# Design review: a nanobody against ribosomal protein uL24

The target was uL24, a protein of the large ribosomal subunit of Staphylococcus aureus. The site spanned several strands and adjoining loops, mixing hydrophobic and charged side chains.

Target sequence: MHIKKGDNVKVIAGKDKGKEGKVIATLPKKDRVVVEGVNIMKKHQKPTQLNPEGGILETEAAIHVSNVQLLDPKTNEPTRVGYKFVDGKKVRIAKKSGEEIKSNN

Starting nanobody (VHH): EVQLVESGGGLVQPGRSLTLSCAASGFTFSNNPSGWYRQAPGKQRELVAAIVNGRTKYADSVKGRFTISRDNAKNSIYLQMNSLRPEDTALYYCAAERITFYSKDSYWGQGTQVTVSS

Predicted structure:
Amino acid sequence: MHIKKGDNVKVIAGKDKGKEGKVIATLPKKDRVVVEGVNIMKKHQKPTQLNPEGGILETEAAIHVSNVQLLDPKTNEPTRVGYKFVDGKKVRIAKKSGEEIKSNN
Amino acid sequence: EVQLVESGGGLVQPGRSLTLSCAASGFTFSNNPSGWYRQAPGKQRELVAAIVNGRTKYADSVKGRFTISRDNAKNSIYLQMNSLRPEDTALYYCAAERITFYSKDSYWGQGTQVTVSS
């Protein structure tokens, strides 16, 4: 899976089509990602330190990676992902601009 | 990168008031669980106040004196501390949780010192 935590993506299909957001979690084995503000669903949350009562919390559920596309860091447009080597390390690039895609998470 | 930055601490006399602020970057408070902890010297860190989905909770020792609030437009939470007492002296931390169906992340600020002394 070419999408990493911290990437900016646009939803290109489904009920949230057109929304943009930051990837806050990845599920590589299922080809799914969690995107901030996308696929908001009700979750029954167990008690935590900051939420000792628990209860219903509206939060992001995962969506399939086929429903999103990375945003070019230069143009902020959806882009396909390529790769190149920089100092012997393989890095992701936006194919149209050639800009390196860095995860700032 | 998530950052929580506290401000508003200081030295005040008993009976006076202070307002603590916490601004977030890389994170949106919204309806995420958030709140304030404090740690006095030689004591364990304790929850002071929390806010989740507009609901608030307070430690018994601060009920009626402290008020937590959230301003989503400024992406900030606040702690209004009235009728301060020497036992409120502590390092106050802003905290938040980002909970999804698949992860729970916790975030902490660096803390702001509140000292209540004559």

All structures and binding effects here were computed, not observed. Numbering runs sequentially along each chain rather than following an antibody scheme. Each design was made from the working design, the best so far, and compared with it.

## CDR3 and its neighbours along the strands

The first design changed binder asparagine 53 to tryptophan, alanine 96 to isoleucine, isoleucine 99 to asparagine and tyrosine 102 to valine. In CDR2, Asn53 had hydrogen-bonded to the backbone of target Ile56. In CDR3, Ala96 had grazed target Leu50, Ile99 had lain against Lys43, Gln45 and Leu57, and Tyr102 against Leu27, Val34, Ala61 and Ala62.

Predicted binding stayed about the same, and the starting design was retained. Trp53 met target Asn51, Ile56 and Leu57, but Asn99 kept only a backbone bond and Val102 lost both alanines. Gains and losses may have cancelled.

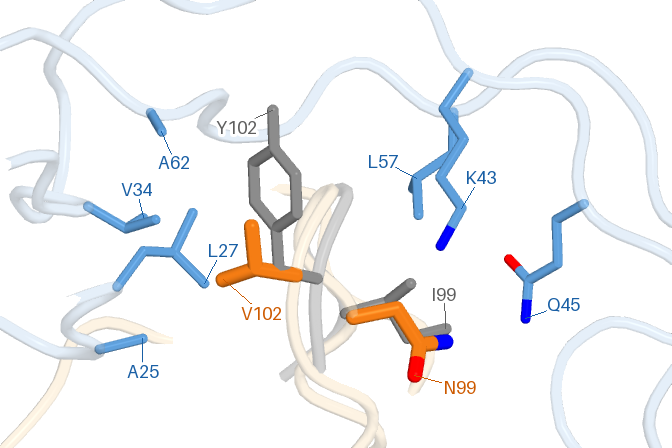
Isoleucine 99 to asparagine and tyrosine 102 to valine (old side chains gray, new orange), with target residues including Leu27, Val34, Lys43 and Leu57 in blue. In every panel, a dashed line is a polar contact in that particular model; the text goes by what most predictions agree on, which may be fewer bonds.

Binder phenylalanine 101, which contacted target Met41, Lys43, Thr59, Glu60 and Ala61, was changed to tryptophan. Following this change, the complex showed impaired predicted binding, and phenylalanine stayed. Trp101 could not be placed reliably, so no contacts explained the result.

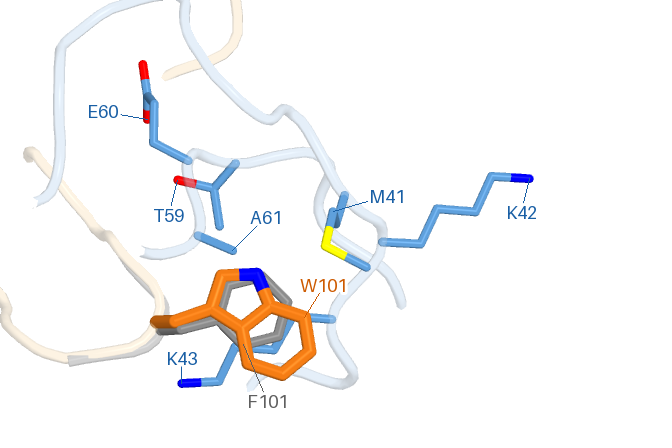
Phenylalanine 101 to tryptophan, with target Met41, Lys43, Glu60 and Ala61.

CDR3 lysine 104, which only brushed target Thr48, was changed to glutamate. Under this change, the modelled interface became stronger, giving a new working design. Glu104 formed a salt bridge with target Lys43 and a hydrogen bond to Gln45. Replacing a positive charge with a negative one near that lysine probably accounted for the gain.

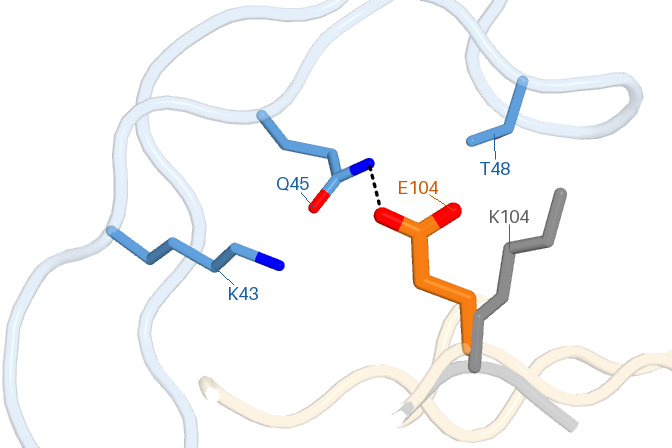
Lysine 104 to glutamate, with target Lys43, Gln45 and Thr48.

The next design changed binder serine 30 to glutamate, asparagine 31 to arginine, isoleucine 99 to valine and phenylalanine 101 to methionine. The first two, in CDR1, had lacked steady partners, while the others had both rested against target Lys43. The prediction was that binding would be slightly improved, and all four were kept. Arg31 reached target Ile40 and formed a salt bridge with Glu60, while Glu30 remained free. Val99 lost target Gln45, and Met101 lost target Met41. The salt bridge may have helped, but no change was isolated.

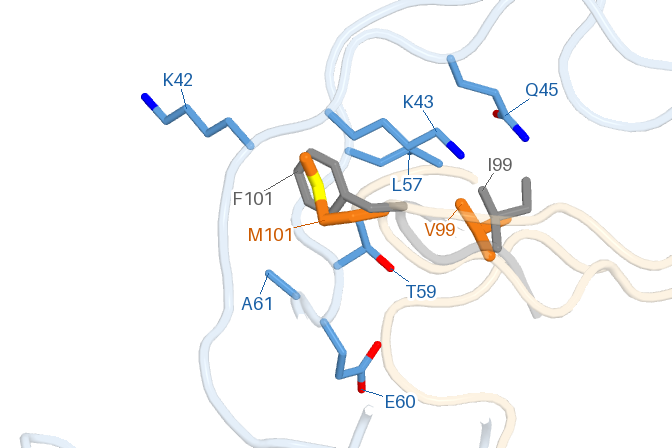
Phenylalanine 101 to methionine and isoleucine 99 to valine, with target Lys43, Leu57, Thr59 and Glu60.

Binder glycine 35 to phenylalanine was paired with threonine 100 to glutamate. Gly35 had skimmed target Leu50; Thr100 had sat against Ile24 and Val34, with backbone bonds to Lys43 and Thr59. Relative to the working design, predicted binding deteriorated sharply, and both were dropped. Phe35 contacted target Leu50 and Asn51, but Glu100 kept only the Lys43 bond. A charge beside a hydrophobic patch was plausibly costly, though the added bulk at 35 could also have mattered.

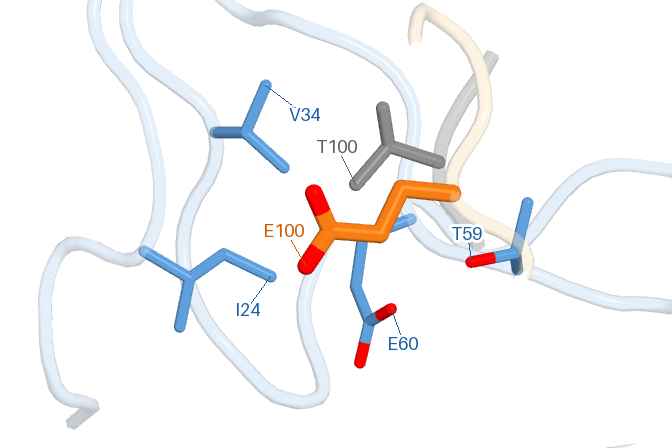
Threonine 100 to glutamate, with target Ile24, Val34, Thr59 and Glu60.

## CDR2 and the charged rim

Binder lysine 57 to asparagine came with aspartate 105 to glutamate. Lys57, in CDR2, had formed a salt bridge with target Glu53; Asp105, in CDR3, had lacked a stable contact. Following these changes, the complex showed improved computed binding, and both were carried forward. Asn57 settled against target Pro52, and Glu105 formed a salt bridge with Lys5. Glutamate's longer reach may have contributed, although the two effects were not separated.

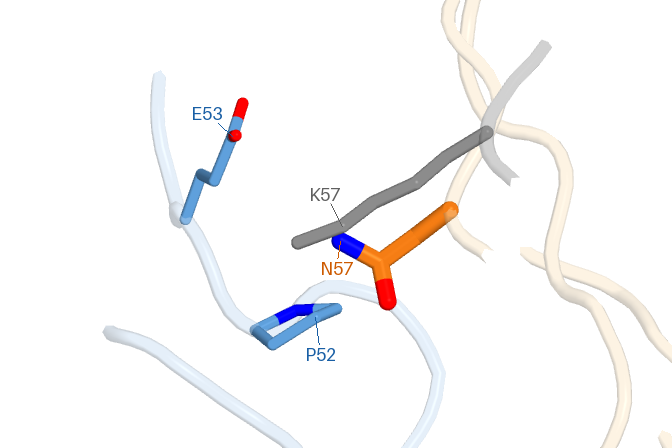
Lysine 57 to asparagine, with target Pro52 and Glu53.

CDR2 glycine 54, which had no lasting target contact, was changed to glutamate. The predicted interface became slightly stronger, and the change was kept. Glu54 found no partner either, and binder Val99 lost its backbone bond to target Thr59, so the contacts did not explain the gain.

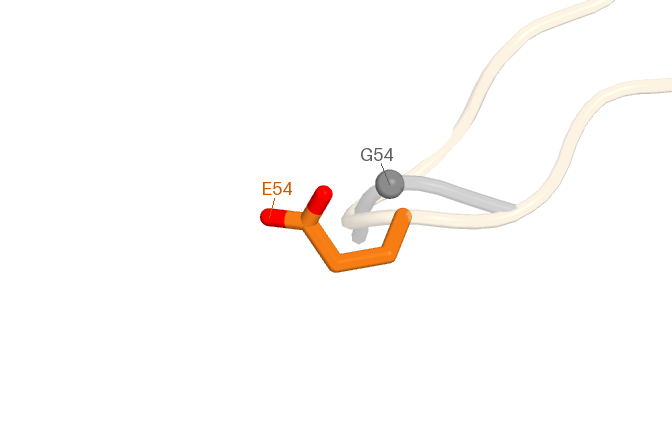
Glycine 54 to glutamate, with no target residue near enough to draw.

Binder glutamate 54 to serine was then combined with glutamate 104 to lysine. Only Glu104 had engaged the target, at Lys43 and Gln45. If these changes were made, the model suggested, binding would be compromised; neither was adopted. Ser54 remained free, while Lys104 lay against target Thr48 without the salt bridge, the likelier source of the loss.

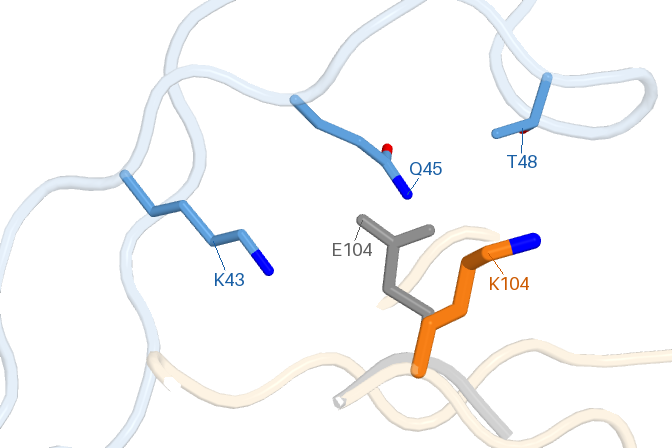
Glutamate 104 to lysine, with target Lys43, Gln45 and Thr48.

## Around the target's Leu50 loop

One design changed binder proline 33 to glycine, serine 34 to tyrosine, alanine 50 to arginine and arginine 55 to leucine. In CDR1, Pro33 had nestled against target Leu50, Asn51 and Leu57, and Ser34 had grazed Leu50. In CDR2, Ala50 had contacted target Leu50, and Arg55 had bonded to Asn51, Glu53 and Gly54.

Predicted binding deteriorated greatly, and the working design stood. Arg50 engaged target Leu50 and Pro52, but Gly33 and Tyr34 scarcely reached Leu50, and Leu55 held no partner. Losing either the proline's fit or the bonds of Arg55 could have contributed.

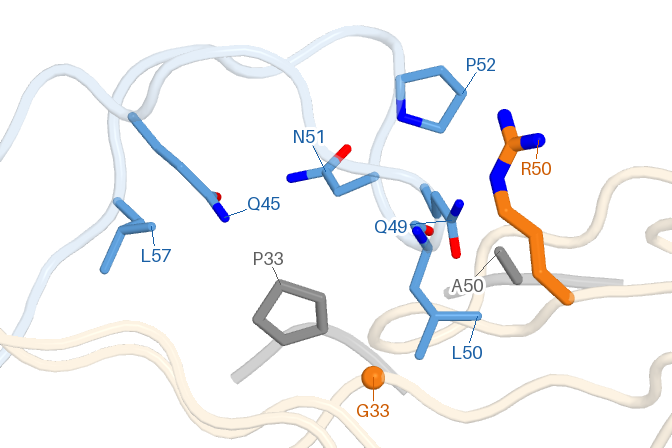
Alanine 50 to arginine and proline 33 to glycine, with target Leu50, Asn51, Pro52 and Leu57.

Binder proline 33, with those same contacts, was next changed alone to asparagine. The complex showed severely impaired predicted binding, so proline stayed. Asn33 retained only target Leu50, and nearby binder Arg31 lost contacts with Ile40 and the Glu58 backbone. The rigid, nonpolar ring probably both fitted this surface and held CDR1 in position.

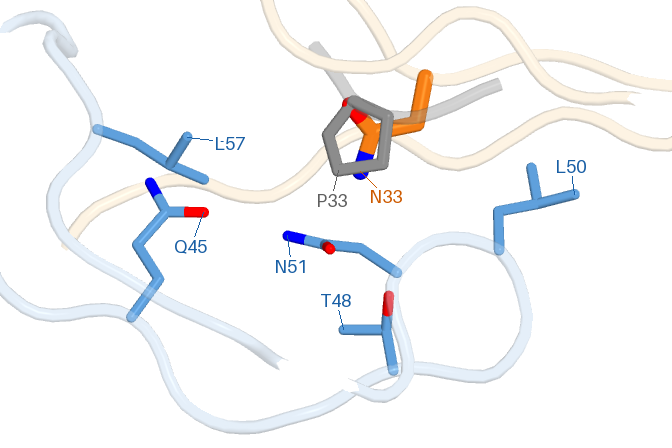
Proline 33 to asparagine, with target Leu50, Asn51 and Leu57.

Binder asparagine 57 to histidine accompanied glutamate 97 to phenylalanine. Asn57 had touched target Pro52; Glu97, in CDR3, had hydrogen-bonded to Gln45 and Thr48 while leaning on Leu50. Under these changes, the modelled interface became weaker, and both were discarded. His57 kept target Pro52, whereas Phe97 kept only Leu50. The phenyl ring's inability to replace those hydrogen bonds was a likely cause.

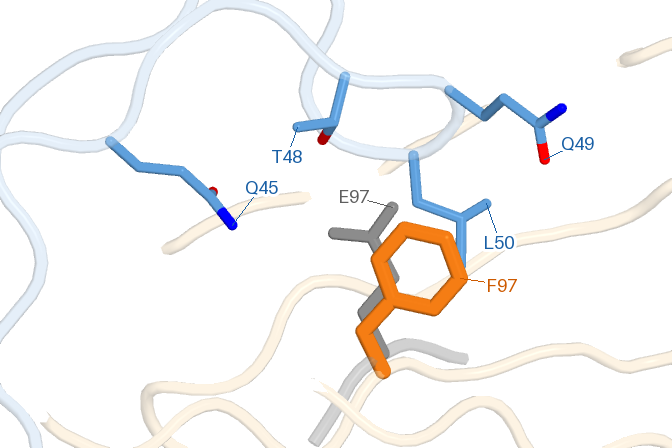
Glutamate 97 to phenylalanine, with target Gln45, Thr48, Gln49 and Leu50.

## CDR3 beside the target's Lys43

Binder methionine 101 to isoleucine was combined with glutamate 104 to lysine. Met101 had contacted target Lys43, Glu60 and Ala61, bonding backbone to backbone with Glu60, and Glu104 had paired with Lys43. Binding was expected to be compromised, and neither change was kept. Ile101 held only target Ala61, and the salt bridge disappeared; either loss could have mattered.

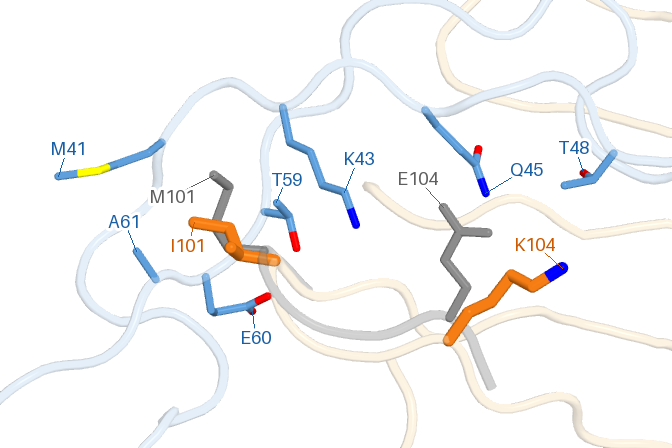
Methionine 101 to isoleucine and glutamate 104 to lysine, with target Lys43, Gln45, Glu60 and Ala61.

Binder glutamate 104, partner of target Lys43 and Gln45, was also changed to lysine on its own. Relative to the working design, predicted binding deteriorated, and glutamate stayed. Lys104 merely brushed target Gln45 and Thr48. This mirrored the earlier gain and supported charge pairing as its explanation.

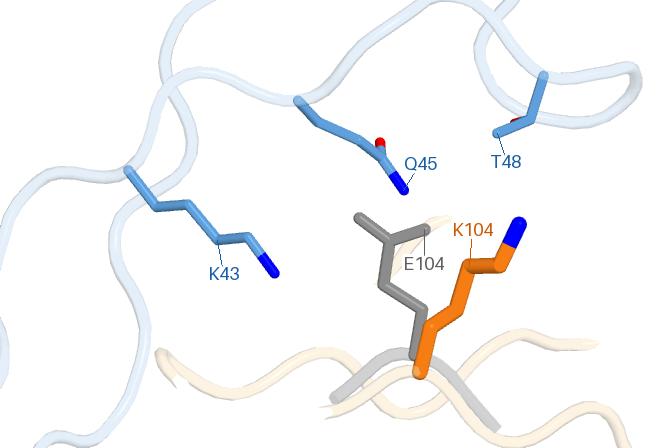
Glutamate 104 to lysine, beside target Lys43, Gln45 and Thr48.

Binder methionine 101, still against target Lys43, Glu60 and Ala61, was changed to leucine. Following this change, the complex showed impaired computed binding, and methionine was retained. Leu101 kept the backbone bond to target Glu60 but no longer packed against that residue, and binder Arg31 lost Ile40. A branched side chain may have fitted less easily here.

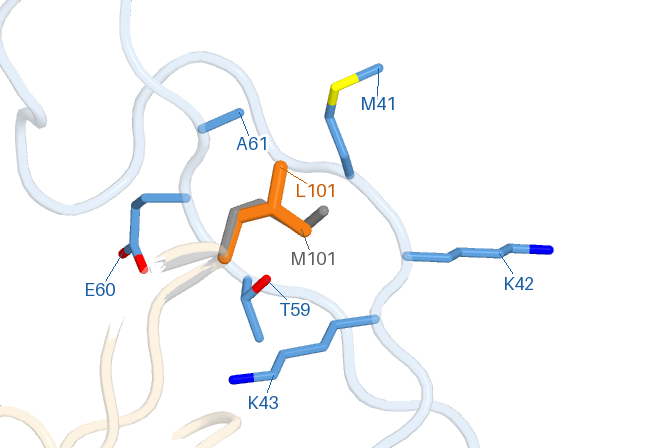
Methionine 101 to leucine, with target Lys43, Thr59, Glu60 and Ala61.

## The whole interface

The best design emerged from glycine 54 to glutamate and also carried binder Glu30, Arg31, Asn57, Val99, Met101, Glu104 and Glu105. Its predicted binding was far better than the start's, with moderate confidence in the modelled interface.

Final sequence: EVQLVESGGGLVQPGRSLTLSCAASGFTFERNPSGWYRQAPGKQRELVAAIVNERTNYADSVKGRFTISRDNAKNSIYLQMNSLRPEDTALYYCAAERVTMYSEESYWGQGTQVTVSS

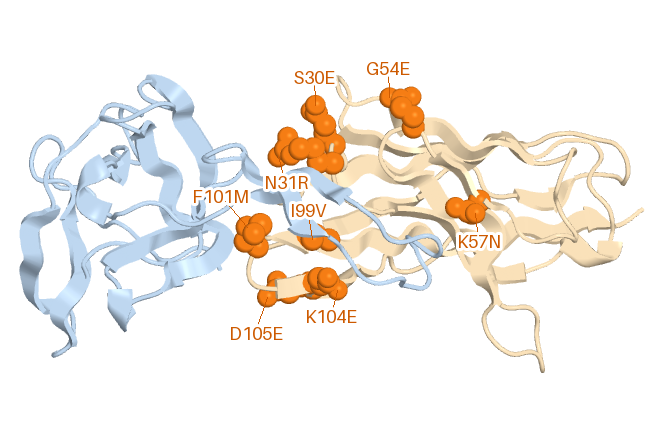
The final complex, with the target pale blue, the binder pale orange and side chains that differ from the start as orange spheres.

The predictions favored a binder that enclosed target Leu50 with Pro33, framework Tyr37, a small Ala50 and a hydrogen-bonding Glu97, while Arg55 bonded further along the loop. On the strands, they favored uncharged packing from binder positions 99 to 102, with methionine or phenylalanine at 101. At the rim, they favored complementary charges: most clearly Glu104 for target Lys43, and less certainly Glu105 for Lys5 and Arg31 for Glu60.

Single changes argued against asparagine at binder position 33, tryptophan or leucine at 101, and lysine at 104. Combined changes suggested, more tentatively, avoiding a negative charge at 100, a nonpolar ring at 97, and added bulk at 35 or 50.